Tuning a minibinder against a Sphingorhabdus MarR regulator

The target is a DNA-binding MarR family transcriptional regulator from Sphingorhabdus.

Target sequence: MGLNDDQTEESSRAFNEALKRIFEFQESSDVQIVRKEGELLFLIKQEPRQPVKYYMNKSGMSARWFNEILKQLIASDLVIQEQCSEDSRRRLLR

Starting minibinder: SRERELIELIERLIEFTDVGREVMRNGTDDERRNVIRILRRILARIIEVFIEFIREELAEIPKSSASSLFDFFLFLFVN

All structures and binding effects described here are computed, and none has been tested by experiment.

Round 1 tries L39P/L76G, which ranks far worse than the starting design. Binder Leu39, in helix 2, originally rests against target Phe25 and Ile33, while Leu76, in helix 3, meets target Glu37, Gly38 and Leu41. The variant has no reliable bound model. Proline disrupts helices and glycine has no side chain to bury, so either could be responsible.

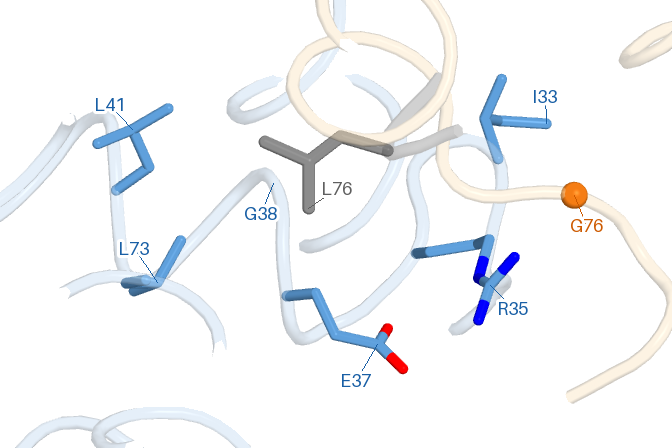
L76G near target Glu37, Gly38 and Leu41, with the variant overlaid on the earlier pose, the old side chain gray, the new residue orange and target residues blue. Only one of the repeated predictions is pictured each time, with dashes for its possible hydrogen bonds; the discussion ignores those that don't recur across predictions.

In round 2, I14V/T17L is predicted to improve binding and becomes the running best. In helix 1, Leu17 gives up threonine's hydrogen bond to target Arg21 but still lies against that residue and Phe25, while the smaller Val14 only grazes the arginine. Binder Asp18 loses its salt bridge to it, though the binder's own Arg21 no longer crowds it with like charge. Binder Leu76 and Phe77 also gain backbone hydrogen bonds to target Gly38 and Arg35. Leucine plausibly suits the aromatic ring and the arginine's greasy stem, but neither substitution is tested alone.

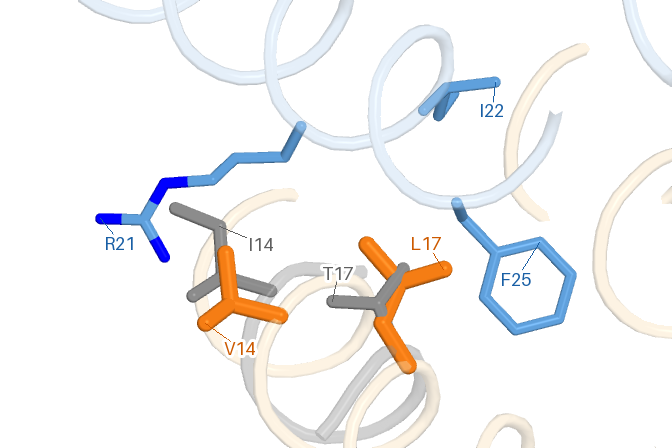
I14V/T17L beside target Arg21, Ile22 and Phe25.

M24F, in round 3, ranks about level with the running best and is not kept. The ring in helix 1 touches target Phe25, Ser29 and Val31 just as methionine does, suggesting that either hydrophobic side chain can cover this patch.

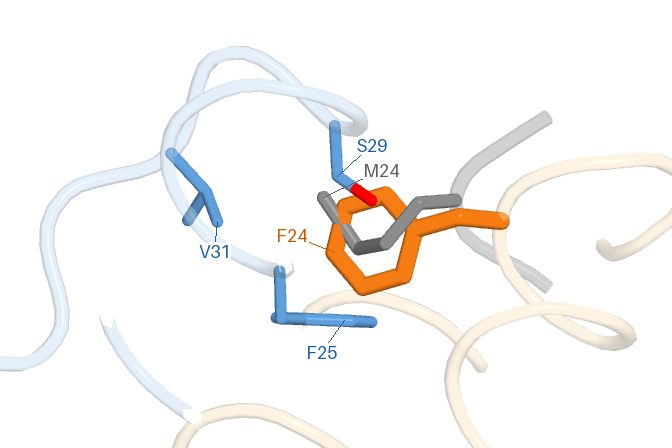
M24F with target Phe25, Ser29 and Val31.

Round 4 brings I36K/F53L, with no clear change in rank, and the pair is set aside. In helix 2, Lys36 keeps isoleucine's contacts with target Val31 and Ile33, presumably through its hydrocarbon stem. Leu53 only brushes target Ser11, where phenylalanine also reaches Gln7 and Thr8. New contacts elsewhere, including binder Arg40 against target Ile33, may offset any loss.

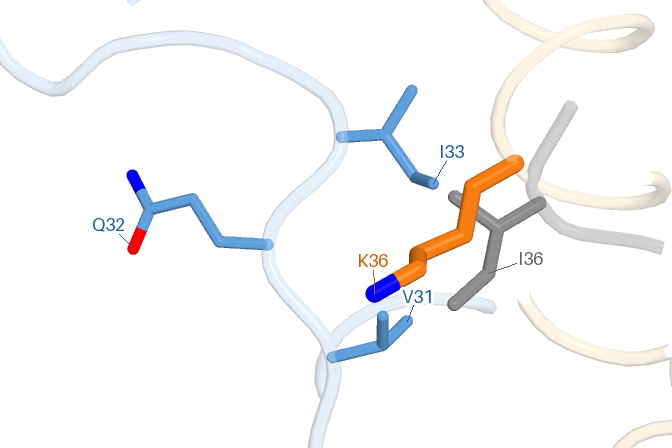
I36K next to target Val31, Gln32 and Ile33.

Round 5's E57A/F70A ranks better and joins the running best. Binder Glu57, in helix 2, only skims target Asn4 and Thr8, and alanine just skims Thr8. Position 70, in helix 3, makes no lasting target contact in either form, so the direct contacts don't explain the gain. It may be indirect, since binder Phe73, Phe75 and Leu76 now settle against target Leu78, Arg35 and Leu73, respectively.

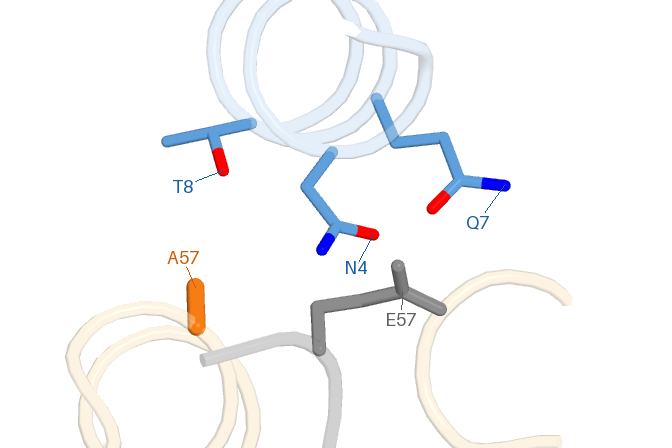
E57A near target Asn4, Gln7 and Thr8.

With F72H/F77Y, round 6 leaves predicted binding essentially unchanged, and neither substitution is kept. Binder Phe72, in helix 3, spans target Gln72, Leu73, Ser76 and Leu78, whereas histidine holds only Ser76 and Leu78. Tyr77 loses phenylalanine's contact with target Leu41 but retains Leu19, Val34, Gly38 and the backbone bond to Arg35. Both replacements are flat rings, which may preserve enough of the fit here.

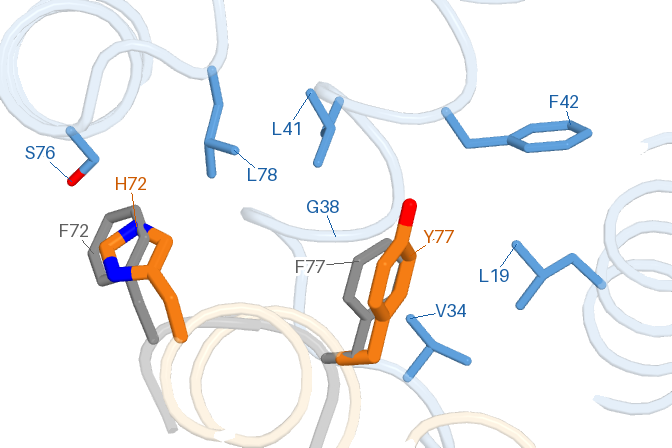
F72H/F77Y among target Leu19, Val34, Gly38, Leu41, Ser76 and Leu78.

In round 7, F53V is predicted to improve binding and is carried forward. Valine trades the ring's contacts with target Gln7, Thr8 and Ser11 for a light touch on Ser11. Neighboring binder Ile54 now reaches target Thr8, and binder Glu3 moves away from target Gln7 and the similarly charged Glu10. A bulky ring may be unnecessary on this polar stretch, and shrinking it could let the helices sit more comfortably.

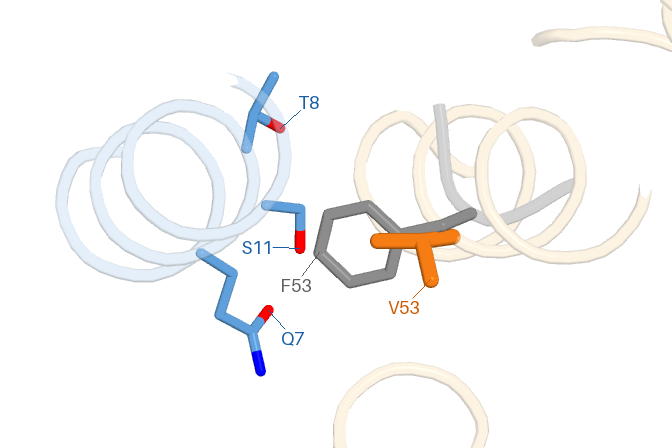
F53V facing target Gln7, Thr8 and Ser11.

Round 8 combines L6K/V14I/F77R and ranks worse, so all are dropped. In helix 1, Lys6 hydrogen-bonds to target Ser11, which leucine simply leans on, and Ile14 touches target Arg21 more lightly than valine now does. Arg77 lies against target Arg35, abandoning the backbone bond and phenylalanine's contacts with Leu19, Val34, Gly38 and Leu41. The pose shifts, and binder Ile10 loses target Ala14 and Ala18. A charge in the hydrophobic site at 77 is a likely culprit, though it is not isolated.

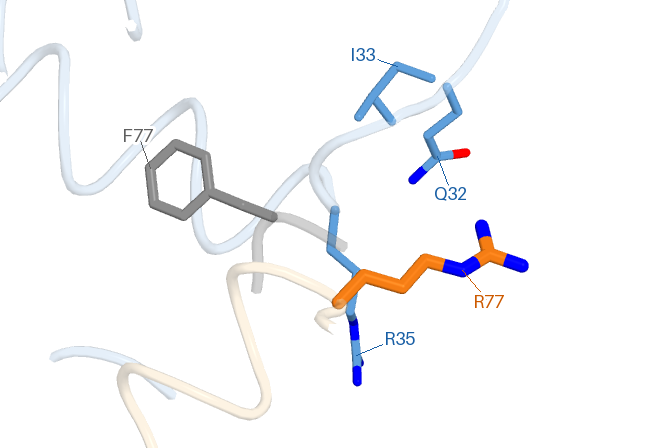
F77R near target Gln32, Ile33 and Arg35, with the old binder overlaid on the new pose.

L39Y/L43F/L76I, in round 9, is predicted to impair binding severely and is discarded. In the running best, binder Leu39 meets target Phe25 and Ile33, Leu43 meets Ile22, and Leu76 meets Glu37 and Leu73 while bonding to the Gly38 backbone. The variant cannot be placed on the target with confidence. Larger rings might overcrowd the helix 2 face, or isoleucine's branching might fit poorly at 76.

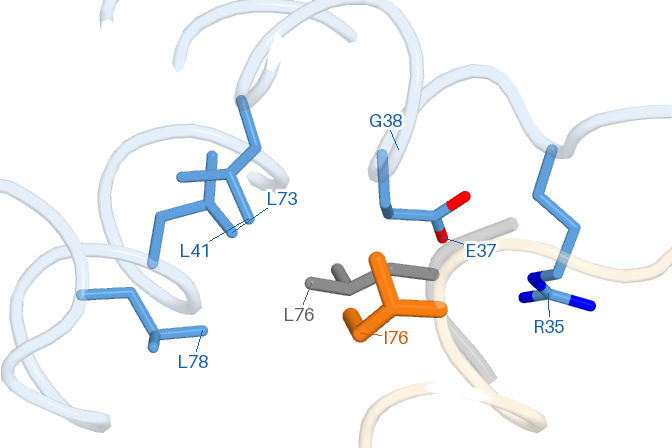
L76I with target Glu37, Gly38, Leu41 and Leu73.

Round 10 tries F50H/L76H/F77M, which ranks worse and is not kept. Binder Phe50, in helix 2, covers target Ser11, Ser12 and Phe15, but histidine keeps only Phe15. His76 loses leucine's steady hold on the target, and Met77 merely brushes target Leu19, without the backbone bond to Arg35. Helix 3 appears to lose much of its grip, although the blame cannot be divided.

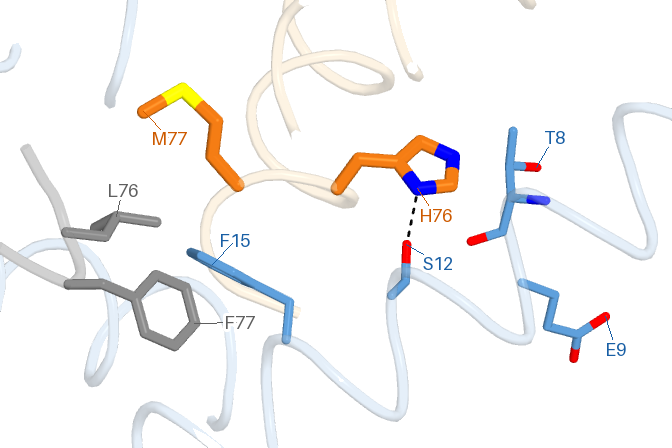
L76H/F77M with target Thr8, Glu9, Ser12 and Phe15, and the old binder overlaid on the new pose.

In round 11, M24F/F72A is predicted to impair binding, leaving the running best in place. Binder Phe24 again matches methionine's contacts with target Phe25, Ser29 and Val31. Ala72 loses target Gln72, Leu73 and Ser76 and scarcely reaches Leu78. Since M24F was neutral earlier, suspicion falls on the missing ring at 72.

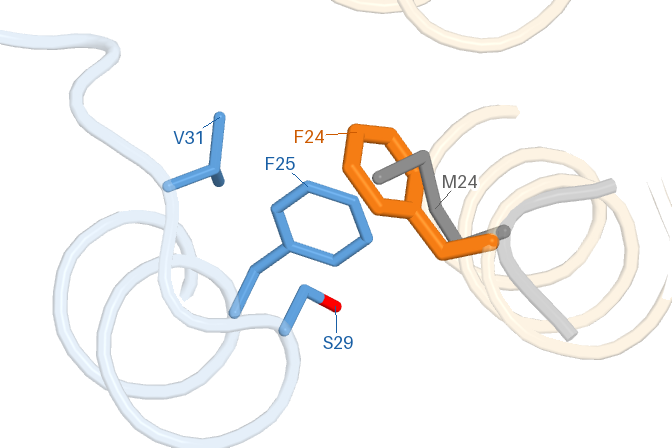
M24F beside target Phe25, Ser29 and Val31.

Round 12's M24F/F73M/F75Y ranks better and becomes the running best. Binder Phe24 covers the same patch as methionine, and Tyr75 keeps phenylalanine's backbone hydrogen bond to target Arg35. The clearest change is at binder position 73, where phenylalanine touches target Leu78 and methionine instead reaches Phe15. A flexible, nonpolar chain could fit well against that ring, but the gain belongs to the set as a whole.

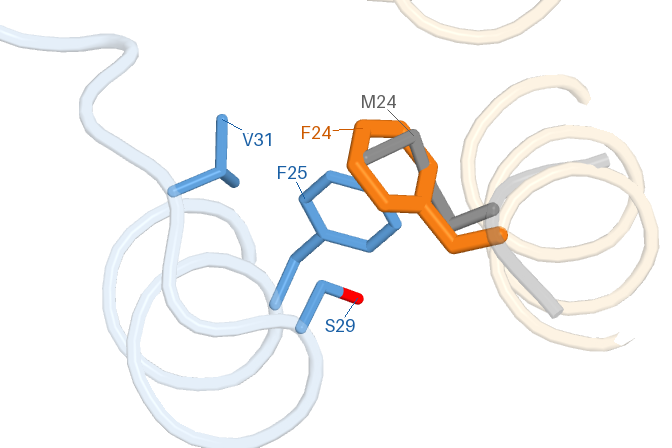
M24F alongside target Phe25, Ser29 and Val31.

F72H alone, in round 13, is predicted to impair binding and is dropped. Histidine loses target Gln72 and Leu73 and makes only faint contact with Ser76 and Leu78. The smaller, more polar ring seems a marginal substitute: it held those last residues more firmly in round 6, where it was tolerated alongside F77Y in an earlier design.

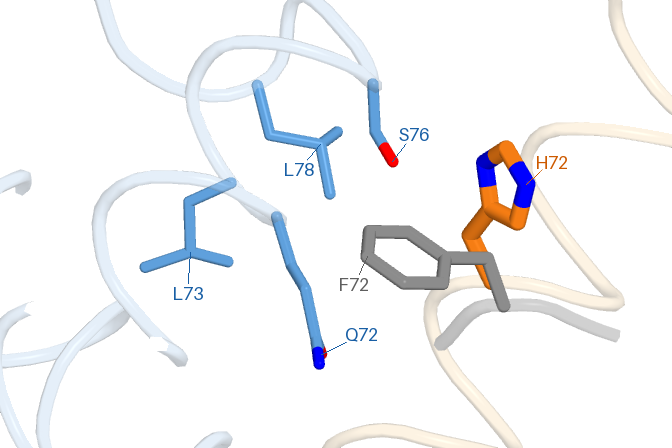
F72H facing target Gln72, Leu73, Ser76 and Leu78.

Round 14 pairs R2A/F72A and ranks below the running best. Binder position 2, in helix 1, has no persistent target contact as arginine or alanine, while Ala72 again retains only a glancing touch on target Leu78. Binder Glu3 also moves near target Glu10, a potentially repulsive pairing.

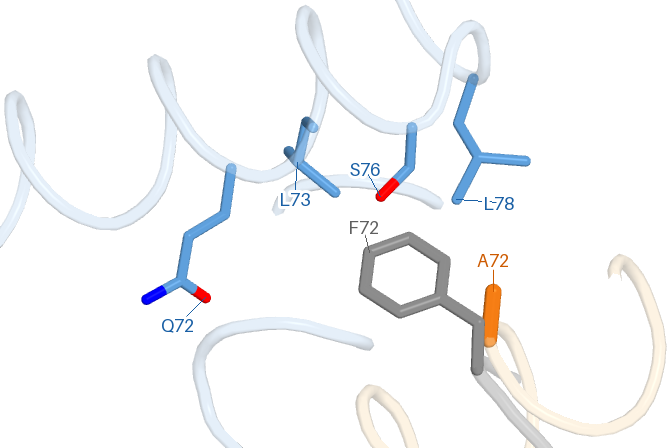
F72A with target Gln72, Leu73, Ser76 and Leu78.

In round 15, L6F/F72A ranks worse and is set aside. Binder Phe6 extends leucine's contact with target Ser11 to Ala14 and Phe15, but Ala72 leaves the patch around target Leu73 largely bare. The added coverage by helix 1 apparently cannot make up for that.

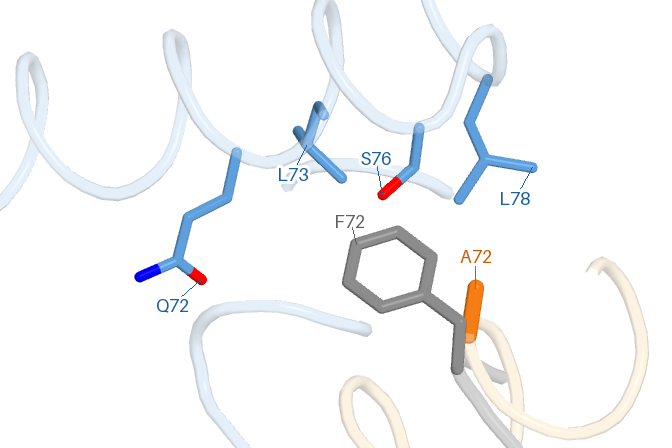
F72A near target Gln72, Leu73, Ser76 and Leu78.

Round 16 tests F72A by itself, and it is predicted to impair binding, so phenylalanine stays. Contacts with target Gln72, Leu73 and Ser76 vanish, and Leu78 is hardly reached. This substitution is therefore enough to lower the rank, probably because a methyl group cannot bridge the target's leucines as the ring does.

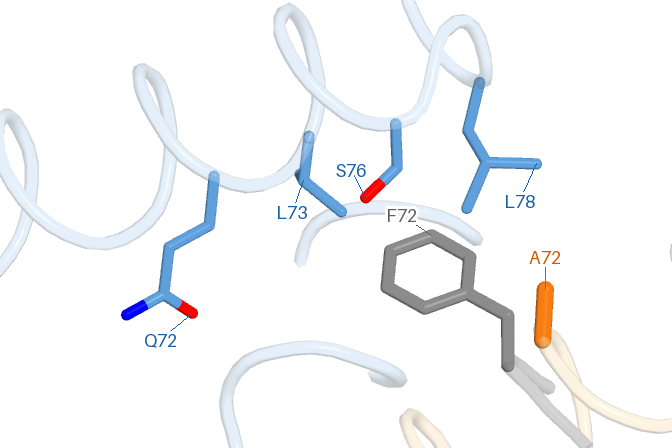
F72A opposite target Gln72, Leu73, Ser76 and Leu78.

F50Y/I54H, in round 17, ranks far worse and is discarded. Binder Tyr50 keeps target Phe15 but loses Ser11 and Ser12. His54 preserves isoleucine's contact with target Thr8 and adds a hydrogen bond to Ser11. Farther away, binder Leu13 loses target Ala18 and binder Phe72 loses target Leu73, while helix 1 gains other contacts. Polar groups may unsettle this close fit, as His50 also lost the serines, but the contacts don't fully explain so large a drop.

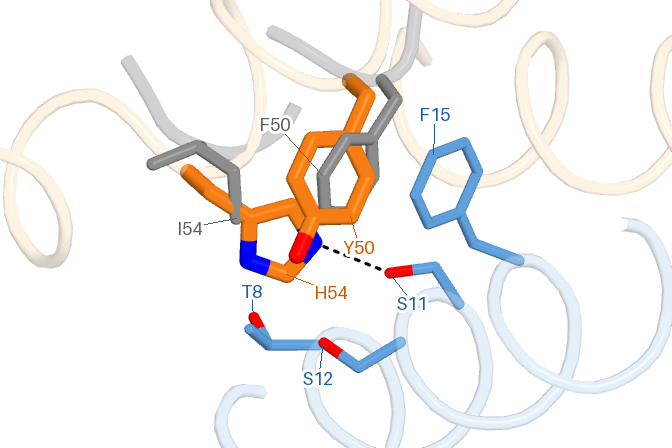
F50Y/I54H against target Thr8, Ser11, Ser12 and Phe15.

Round 18 introduces L6F/L58F, which ranks about the same and is not adopted. Binder Phe6 adds target Phe15 to leucine's Ser11 contact. Phe58, in a binder loop, reaches target Thr8, where leucine has no regular partner. Extra contact at this end of the interface seems to bring little.

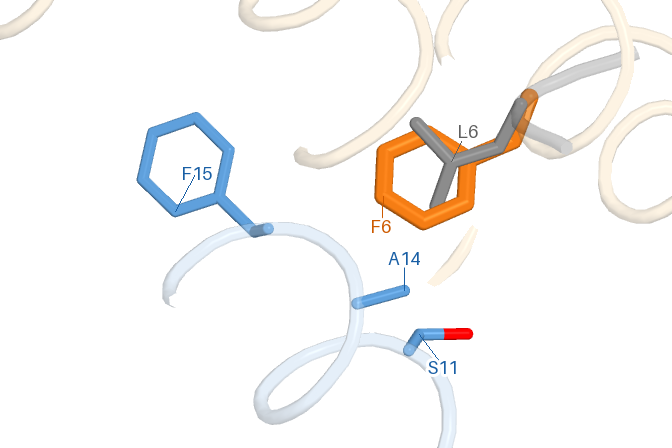
L6F beside target Ser11, Ala14 and Phe15.

In round 19, L17M/V53S makes no appreciable difference to predicted binding, and the running best stands. Binder Met17 keeps target Arg21 and Phe25 and adds Ile22, while Ser53 turns valine's light touch on target Ser11 into a hydrogen bond. The pair is consistent with a hydrophobic chain suiting 17 and a small residue suiting 53.

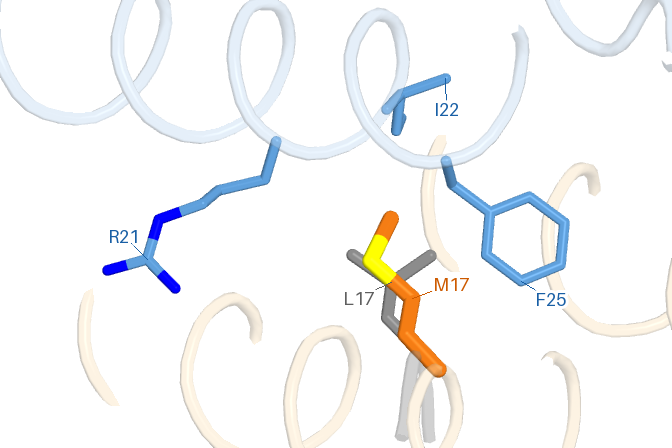
L17M with target Arg21, Ile22 and Phe25.

The best design overall comes from round 12 and carries I14V/T17L/M24F/F53V/E57A/F70A/F73M/F75Y. It ranks far better than the start, with a confidently modeled interface.

Final sequence: SRERELIELIERLVEFLDVGREVFRNGTDDERRNVIRILRRILARIIEVFIEVIREALAEIPKSSASSLADFMLYLFVN

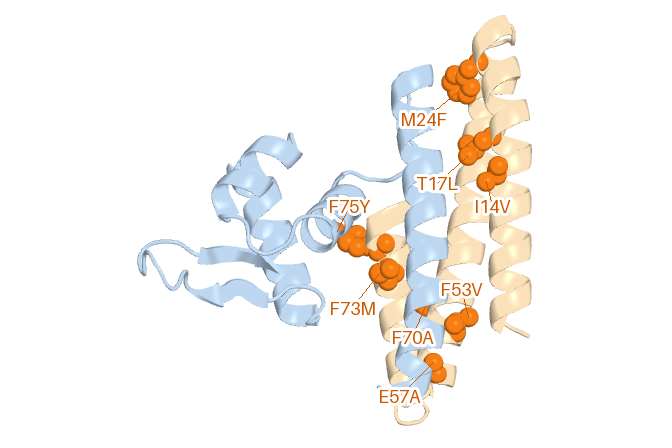
The final complex, with the target pale blue, the binder pale orange and side chains that differ from the start shown as orange spheres.

The predictions favor a largely hydrophobic binder face spread over all three helices. The clearest preference is phenylalanine at binder position 72, covering target Leu73 and Leu78 and their neighbors. Nearby, binder Leu76 and Phe77 combine nonpolar contacts with backbone bonds to target Gly38 and Arg35, and tyrosine at 77 was tolerated in combination. Target Phe15 is surrounded by binder Ile46, Ile47, Phe50 and Met73, and target Phe25 by hydrophobic residues at binder positions 17, 24 and 39. Binder Ile10, Leu13 and Leu43 cover target Ala18 and Ile22, and a small residue such as valine is favored at binder position 53, opposite target Ser11.

The predictions argue against shrinking binder Phe72 or making it more polar. On the weaker evidence of combined substitutions, they also disfavor replacing the leucines at 39, 43 and 76, placing polar rings at 50 and 54, and putting arginine or methionine at 77. An added hydrogen bond or contact does not reliably raise the rank, so the existing hydrophobic fit is the thing to preserve.